# Shaping a nanobody against pyrimidine dimer DNA glycosylase

This site on pyrimidine dimer DNA glycosylase mixes exposed proline and leucine side chains with acidic and basic neighbors. A binder must cover the nonpolar surface without stranding those charges away from water or a partner.

Target sequence: MRLWHEELLTRLPRQQLLGQHRECCALRGNGWGRKHATVNYVFSHSPYKLYLYHMKVMKEMKRRGYRNNPLWEDPYYRGNSCPAHDDESLGDKNEDEGYPEHDLRYLQECLENLHQKGIII

Starting nanobody: EVQLVESGGGVVQPGGSLRLSCAASGFLFRDHLSYWYRQAAGIERELIASIGADDDGFYVDSVKGRFTISRDNSENTMYLQMNSLRAEDTGLYYCATLLKIGQGPAKVWGQGTLVTVSS

Folding the sequences together gives this model.
Amino acid sequence: MRLWHEELLTRLPRQQLLGQHRECCALRGNGWGRKHATVNYVFSHSPYKLYLYHMKVMKEMKRRGYRNNPLWEDPYYRGNSCPAHDDESLGDKNEDEGYPEHDLRYLQECLENLHQKGIII
Amino acid sequence: EVQLVESGGGVVQPGGSLRLSCAASGFLFRDHLSYWYRQAAGIERELIASIGADDDGFYVDSVKGRFTISRDNSENTMYLQMNSLRAEDTGLYYCATLLKIGQGPAKVWGQGTLVTVSS
Repeated sequence: MRLWHEELLTRLPRQQLLGQHRECCALRGNGWGRKHATVNYVFSHSPYKLYLYHMKVMKEMKRRGYRNNPLWEDPYYRGNSCPAHDDESLGDKNEDEGYPEHDLRYLQECLENLHQKGIII
Repeated sequence: EVQLVESGGGVVQPGGSLRLSCAASGFLFRDHLSYWYRQAAGIERELIASIGADDDGFYVDSVKGRFTISRDNSENTMYLQMNSLRAEDTGLYYCATLLKIGQGPAKVWGQGTLVTVSS
């Protein structure tokens, strides 16, 4: 489980893009705050910032003609089995877009990981 | 001045039908994720249906197959067609739309329209 560097989202193969969508859905729902080495930094930021990242994923899905449940475009929505956010739990809507952790070093790390999977982009 | 106004609520018998309307002003429905919620007495407001910018509809299981969300972009009005109504459908029905207001997205709500299903 990881968030691919935001600059890679428009370049991912179909499987990685759709996988990223499913991982964002899981993290926004009952996966929020569940420690995992590659995504712990996500929980140091607001759920709203994760929503903004997920919107980039869904924008690319829409550009490619892939369908998804439109409720995920709602920042308060956390899936059918997780109570929705309120304004307090959603966090600061004034946060800068993007993860500072998605820097050049992380981009190189993501590209190497994809290469090990046979994906060169 | 963004506003949503619901109408079409009333009293119907079980098995009956109603069509709720939500007229929008200050924005265009076609550009926004919009919703119908209902609230029974003593219960939190619950989502029952939504419609995305691409006209994709979503329904909770309790209304799927009986209710249809739609909109008419030329009239800037959203609808909820409710068929095969049951006593459990009684409640105050709200429309809502997700808009970018100020710092980020927030829901804008109508005042609600009452639906009573009773024999």

All structures and outcomes here come from computation, with nothing measured at the bench. Residues are numbered sequentially along each chain, not by an antibody scheme. Each variant is built from and compared with the template, the best design so far.

## 1. Q103G

Binder Gln103, in CDR3, rests against target Asn94 and hydrogen-bonds to it. What happens when Q103G removes the side chain?

Result: The variant ranks better and becomes the template. Gly103 only grazes target Lys93 and Asn94. Binder Pro105 gains packing with target Lys93, and binder Leu33 with target Glu73, while binder Leu98 leaves target Asp74. Glycine may let the loop settle more comfortably.

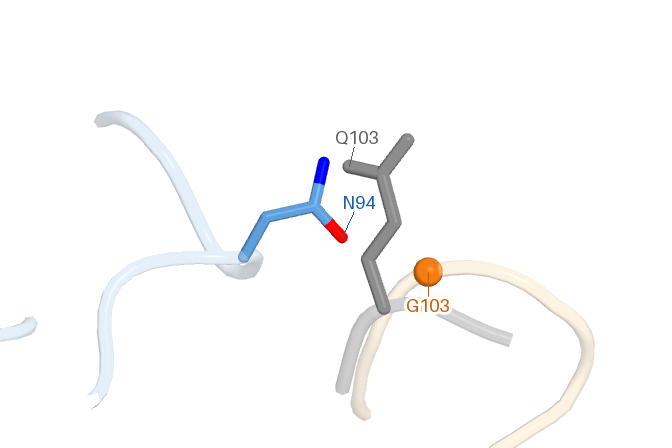
Q103G near target Asn94, with the old side chain gray, the new residue orange and target residues blue. These views use one predicted model apiece and draw its polar contacts as dashes; a bond that most other predictions lack is treated as absent in the text.

## 2. G52N

Binder Gly52, in CDR2, scarcely reaches target Pro70. How does adding an amide side chain with G52N fare?

Result: It is predicted to be highly beneficial and is carried forward. Asn52 lies against target Pro70 and Glu73 and hydrogen-bonds to the latter, probably filling a gap while satisfying a carboxylate. Binder Asp54 now packs against its salt-bridge partner, target Lys62, though it also nears the like charge of Glu73.

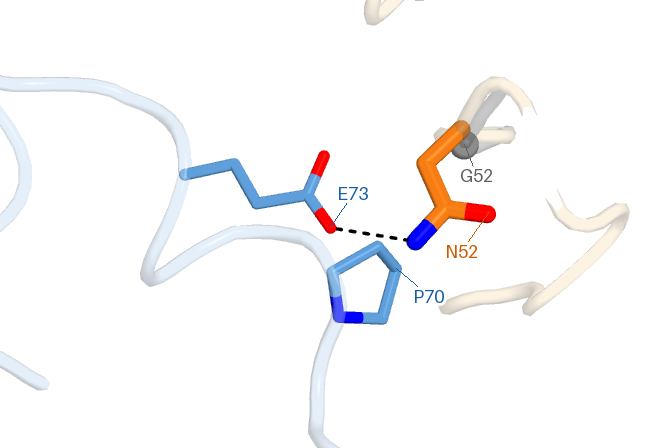
G52N with target Pro70 and Glu73.

## 3. Y35W

In CDR1, binder Tyr35 leans on target Leu71 and hydrogen-bonds to target Asp74. What does the larger ring of Y35W do?

Result: The variant ranks far worse. No reliable bound arrangement emerges, but tryptophan may be too bulky, and it lacks tyrosine's hydroxyl.

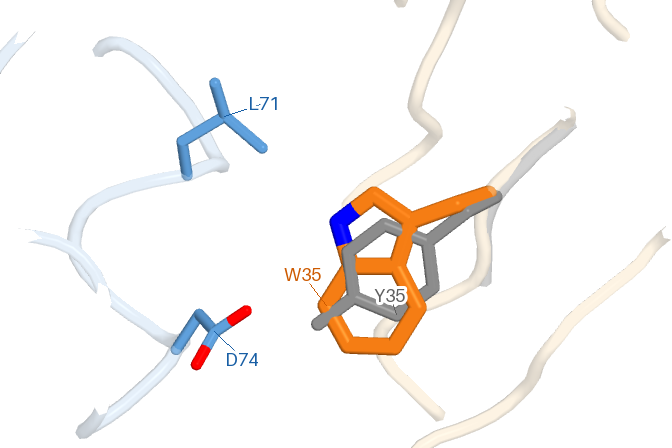
Y35W overlaid on the template's pose, with target Leu71 and Asp74.

## 4. D56S

Binder Asp56, in CDR2, forms a salt bridge with target Arg67 and touches target Pro70. What follows from D56S?

Result: The substitution is predicted to be very damaging, and the binder's placement becomes uncertain. Serine plausibly gives up the charge pair while offering too little surface to compensate.

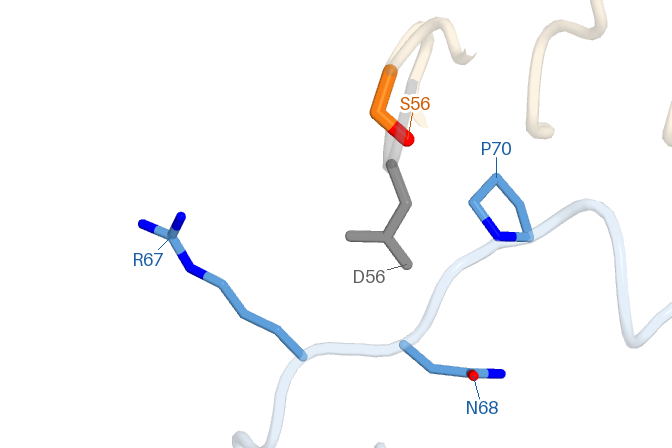
D56S beside target Arg67, Asn68 and Pro70.

## 5. R30E, F58Y, G102N and K107R

Binder Arg30, in CDR1, has no steady contact, while CDR2's Phe58 covers target Asn69, Pro70 and Leu71. In CDR3, Gly102 brushes target Asn94 and Lys107 pairs with target Asp74. How do these four substitutions fare together?

Result: The combination is predicted to be neutral, and the template stays. Tyr58 keeps the ring's contacts and adds a hydrogen bond to target Asn80, Arg107 preserves the salt bridge, and Glu30 and Asn102 make no lasting contact. Conserved chemistry at the engaged positions may explain the tie.

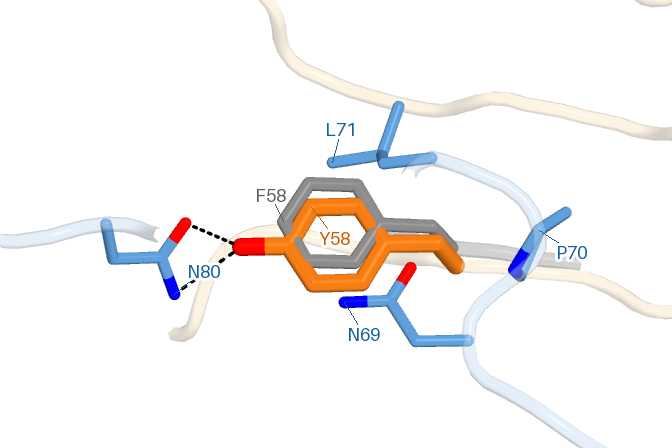
F58Y with target Asn69, Pro70, Leu71 and Asn80.

## 6. N52H

Binder Asn52 contacts target Pro70 and hydrogen-bonds to target Glu73. What is the effect of N52H, which brings a polar ring?

Result: This variant ranks far worse, with no dependable pose. Histidine may be too large or rigid to reproduce the amide's fit.

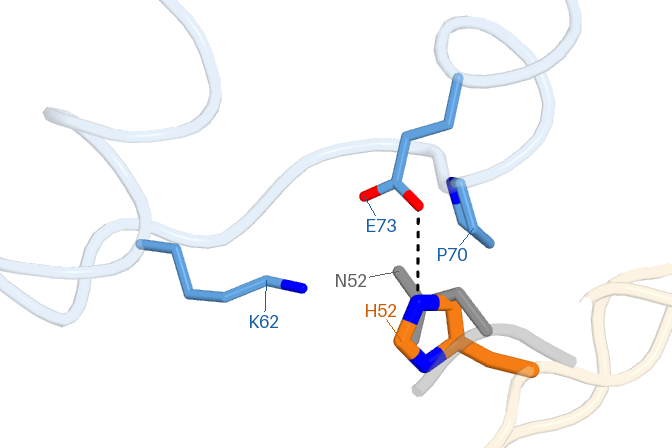
N52H among target Lys62, Pro70 and Glu73.

## 7. N52Y, D54Q, D56Q and P105V

Binder Asn52, Asp54 and Asp56 engage target Glu73, Lys62 and Arg67, respectively. CDR3's Pro105 sits against target Tyr48, Pro75 and Lys93, with backbone hydrogen bonds to target Tyr76 and Lys93. What comes of replacing all four?

Result: The set is predicted to be severely deleterious, leaving the complex poorly defined. Losing both CDR2 salt bridges could contribute, but no single substitution can be blamed.

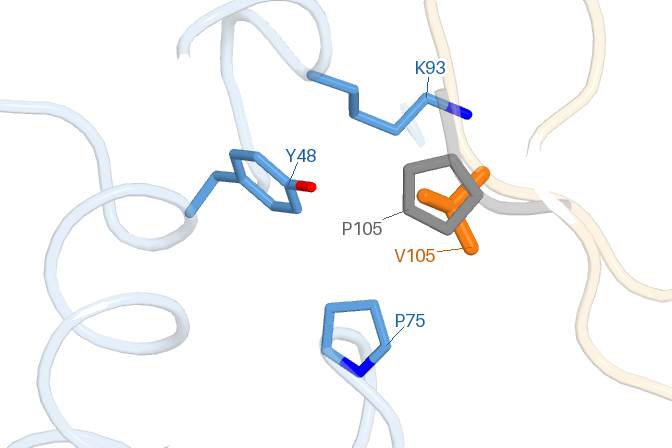
P105V overlaid on the template's pose, with target Tyr48, Pro75 and Lys93.

## 8. D54I

Binder Asp54 pairs with target Lys62 but lies near acidic target Glu73. Where does the nonpolar substitution D54I rank?

Result: It ranks far worse and cannot be placed with confidence. The attraction to Lys62 probably outweighs the repulsion, and isoleucine may suit these charged surroundings poorly.

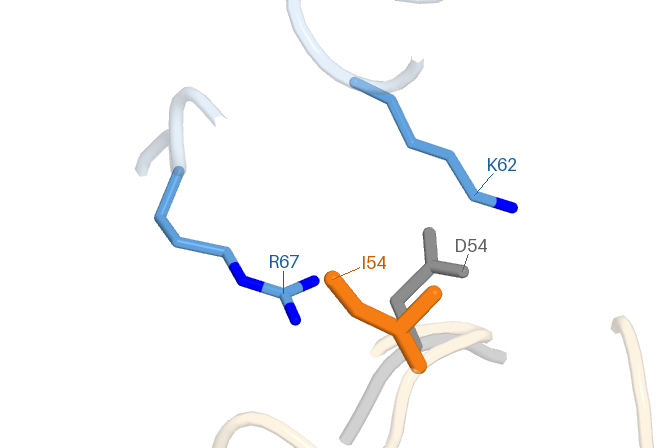
D54I overlaid on the template's pose, with target Lys62 and Arg67.

## 9. Y35K

Binder Tyr35 touches target Leu71 and hydrogen-bonds to target Asp74. What if Y35K puts a positive charge there?

Result: The change is predicted to be very harmful. Lys35 forms a salt bridge with Asp74 but loses the packing on Leu71. Binder Leu98 also leaves target Pro75, and binder Pro105 loses its backbone hydrogen bonds. Together with Y35W, this suggests a need for tyrosine's particular shape and hydroxyl.

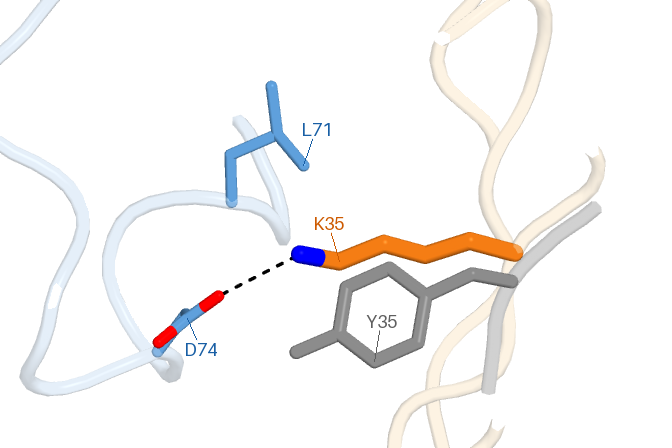
Y35K with target Leu71 and Asp74.

## 10. D56Q, F58L, G103T and P105S

Binder Asp56 pairs with target Arg67, and binder Phe58 covers target Asn69 through Leu71. In CDR3, Gly103 skims target Lys93 and Asn94, while Pro105 meets target Tyr48, Pro75 and Lys93. How does this combination compare?

Result: It ranks far worse and yields no trustworthy pose. A salt bridge, an aromatic ring and two loop-shaping residues disappear together, so their effects cannot be separated.

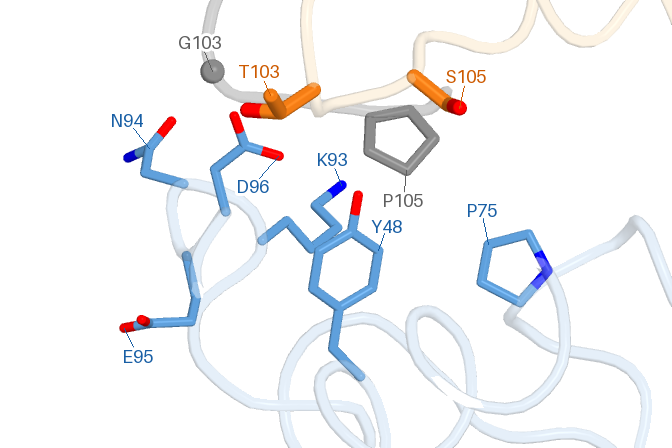
P105S and G103T overlaid on the template's pose, near target Tyr48, Pro75 and Lys93 through Asp96.

## 11. G104Q

Binder Gly104, in CDR3, makes only glancing contact with target Lys93 and Asn94. What does G104Q change?

Result: Glutamine is predicted to be harmless, ranking about the same, and is not kept. It packs against Lys93 and hydrogen-bonds to that residue's backbone and to Asn94. Binder Pro105 loses its backbone hydrogen bonds, so gains and losses may cancel.

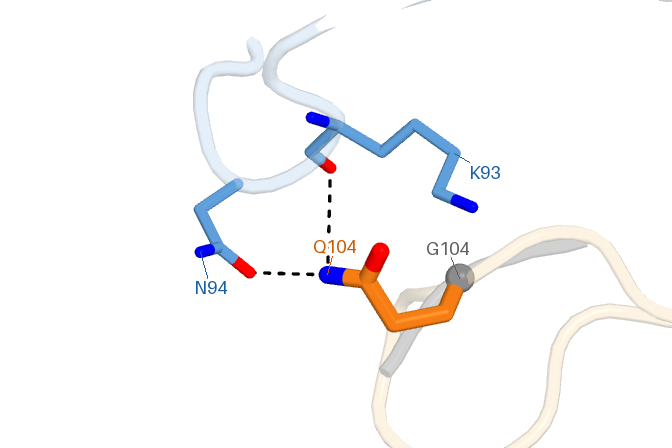
G104Q beside target Lys93 and Asn94.

## 12. P105K

Binder Pro105 nestles against target Tyr48, Pro75 and Lys93. What happens when P105K swaps its ring for a flexible, charged chain?

Result: The swap is predicted to be tolerated, without advantage, so the template stands. Lys105 packs against and hydrogen-bonds to target Tyr51, with backbone hydrogen bonds to target Tyr48 and Lys93. These contacts seem to replace proline's. Binder Tyr35 also shifts its packing from target Leu71 to Asp74.

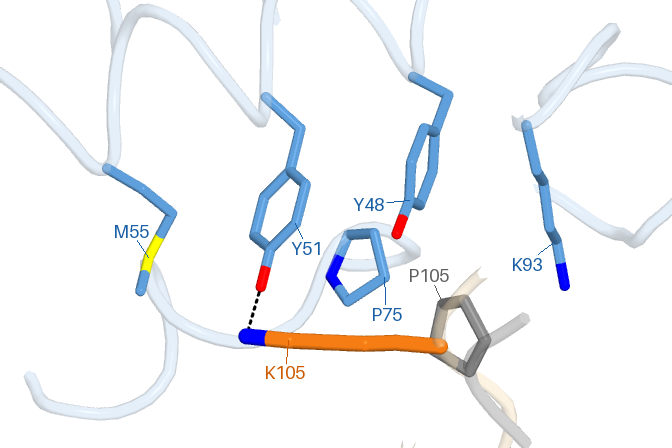
P105K with target Tyr48, Tyr51, Met55, Pro75 and Lys93.

## 13. F58S

Binder Phe58 spans target Asn69, Pro70 and Leu71. How does the small, polar side chain of F58S perform?

Result: The variant ranks worse. Ser58 retains Pro70 and Leu71 but loses Asn69. Binder Ser50 now touches target Leu71, apparently too little to replace the ring.

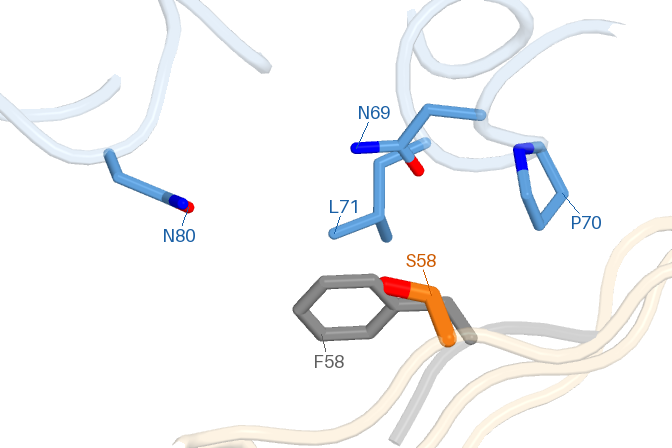
F58S with target Asn69, Pro70, Leu71 and Asn80.

## 14. F58L

What if F58L replaces binder Phe58, over that same target stretch, with nonpolar leucine?

Result: Leucine is predicted to be strongly damaging, and no convincing complex emerges. Hydrophobicity alone seems insufficient, though why leucine fares worse than serine is unclear.

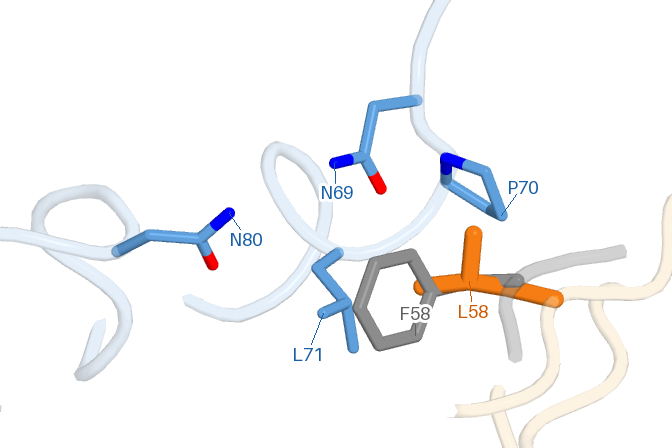
F58L near target Asn69, Pro70, Leu71 and Asn80.

## 15. F58I

Isoleucine branches closer to the backbone. How does F58I fare where binder Phe58 meets target Asn69, Pro70 and Leu71?

Result: It ranks worse than the template. Ile58 touches the same residues, so the contacts do not explain the drop. A flat ring may simply fit better.

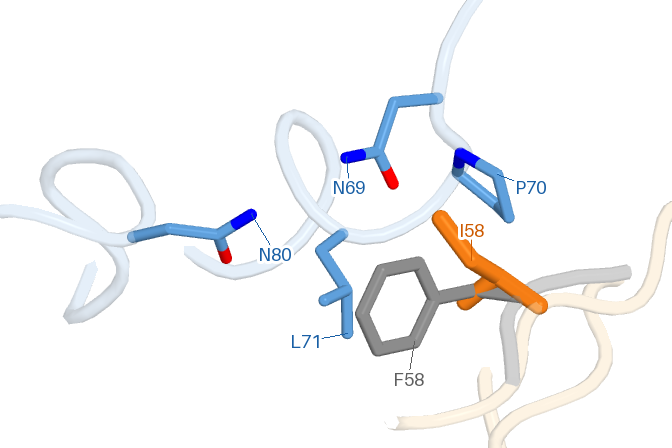
F58I beside target Asn69, Pro70, Leu71 and Asn80.

## 16. D56W, G57T, F58Y and K100L

In CDR2, Asp56 pairs with target Arg67, Gly57 grazes target Pro70, and Phe58 covers target Asn69 through Leu71. CDR3's Lys100 has no steady partner. What do these substitutions do together?

Result: They are predicted to be advantageous, and all are kept. Trp56 spreads across target Lys62, Arg67, Asn68 and Pro70. Tyr58 rests on target Pro70 and Leu71 and hydrogen-bonds to target Asn80, while Thr57 hardly touches and Leu100 remains unengaged. Tryptophan's broad surface may outweigh the lost salt bridge, but no variant tests it alone.

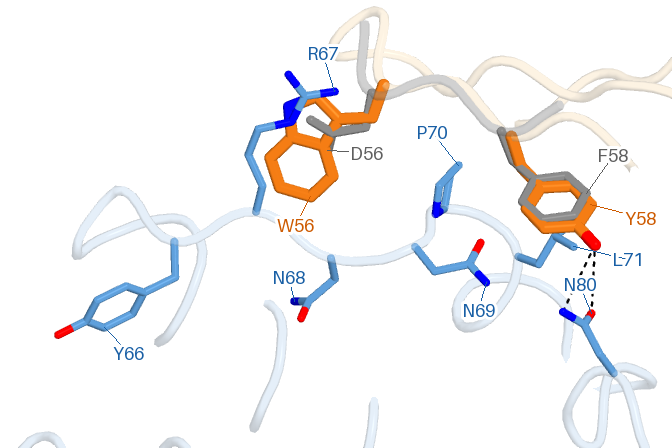
D56W and F58Y with target Tyr66 through Leu71 and Asn80.

## What this target wants

Variant 16 is the best overall and ranks far better than the start. It carries G52N, D56W, G57T, F58Y, K100L and Q103G.

Final nanobody: EVQLVESGGGVVQPGGSLRLSCAASGFLFRDHLSYWYRQAAGIERELIASINADDWTYYVDSVKGRFTISRDNSENTMYLQMNSLRAEDTGLYYCATLLLIGGGPAKVWGQGTLVTVSS

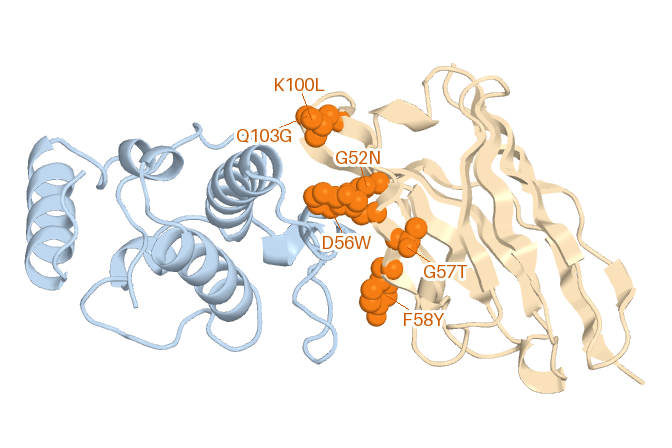
The final complex, with the target pale blue, the binder pale orange and side chains that differ from the start as orange spheres.

The predictions favor aromatic cover for target Pro70 and Leu71, from binder Tyr35 and phenylalanine or tyrosine at binder position 58. They also favor partners for the surrounding charges: binder Asn52 for target Glu73, binder Asp54 for target Lys62, and binder Tyr35 plus lysine or arginine at 107 for target Asp74. Binder position 56 appears to need either aspartate's salt bridge or, as seen only in combination, tryptophan's broad packing.

Binder Leu33, Leu47 and Leu98 add packing but are not varied. CDR3 does better with glycine than glutamine at 103, and accepts glutamine at 104 or lysine at 105.

In the binder, the predictions disfavor tryptophan or lysine at 35, histidine at 52, isoleucine at 54, serine at 56, and serine, leucine or isoleucine at 58. An added hydrogen bond or salt bridge does not by itself promise a better rank, especially when existing contacts are lost.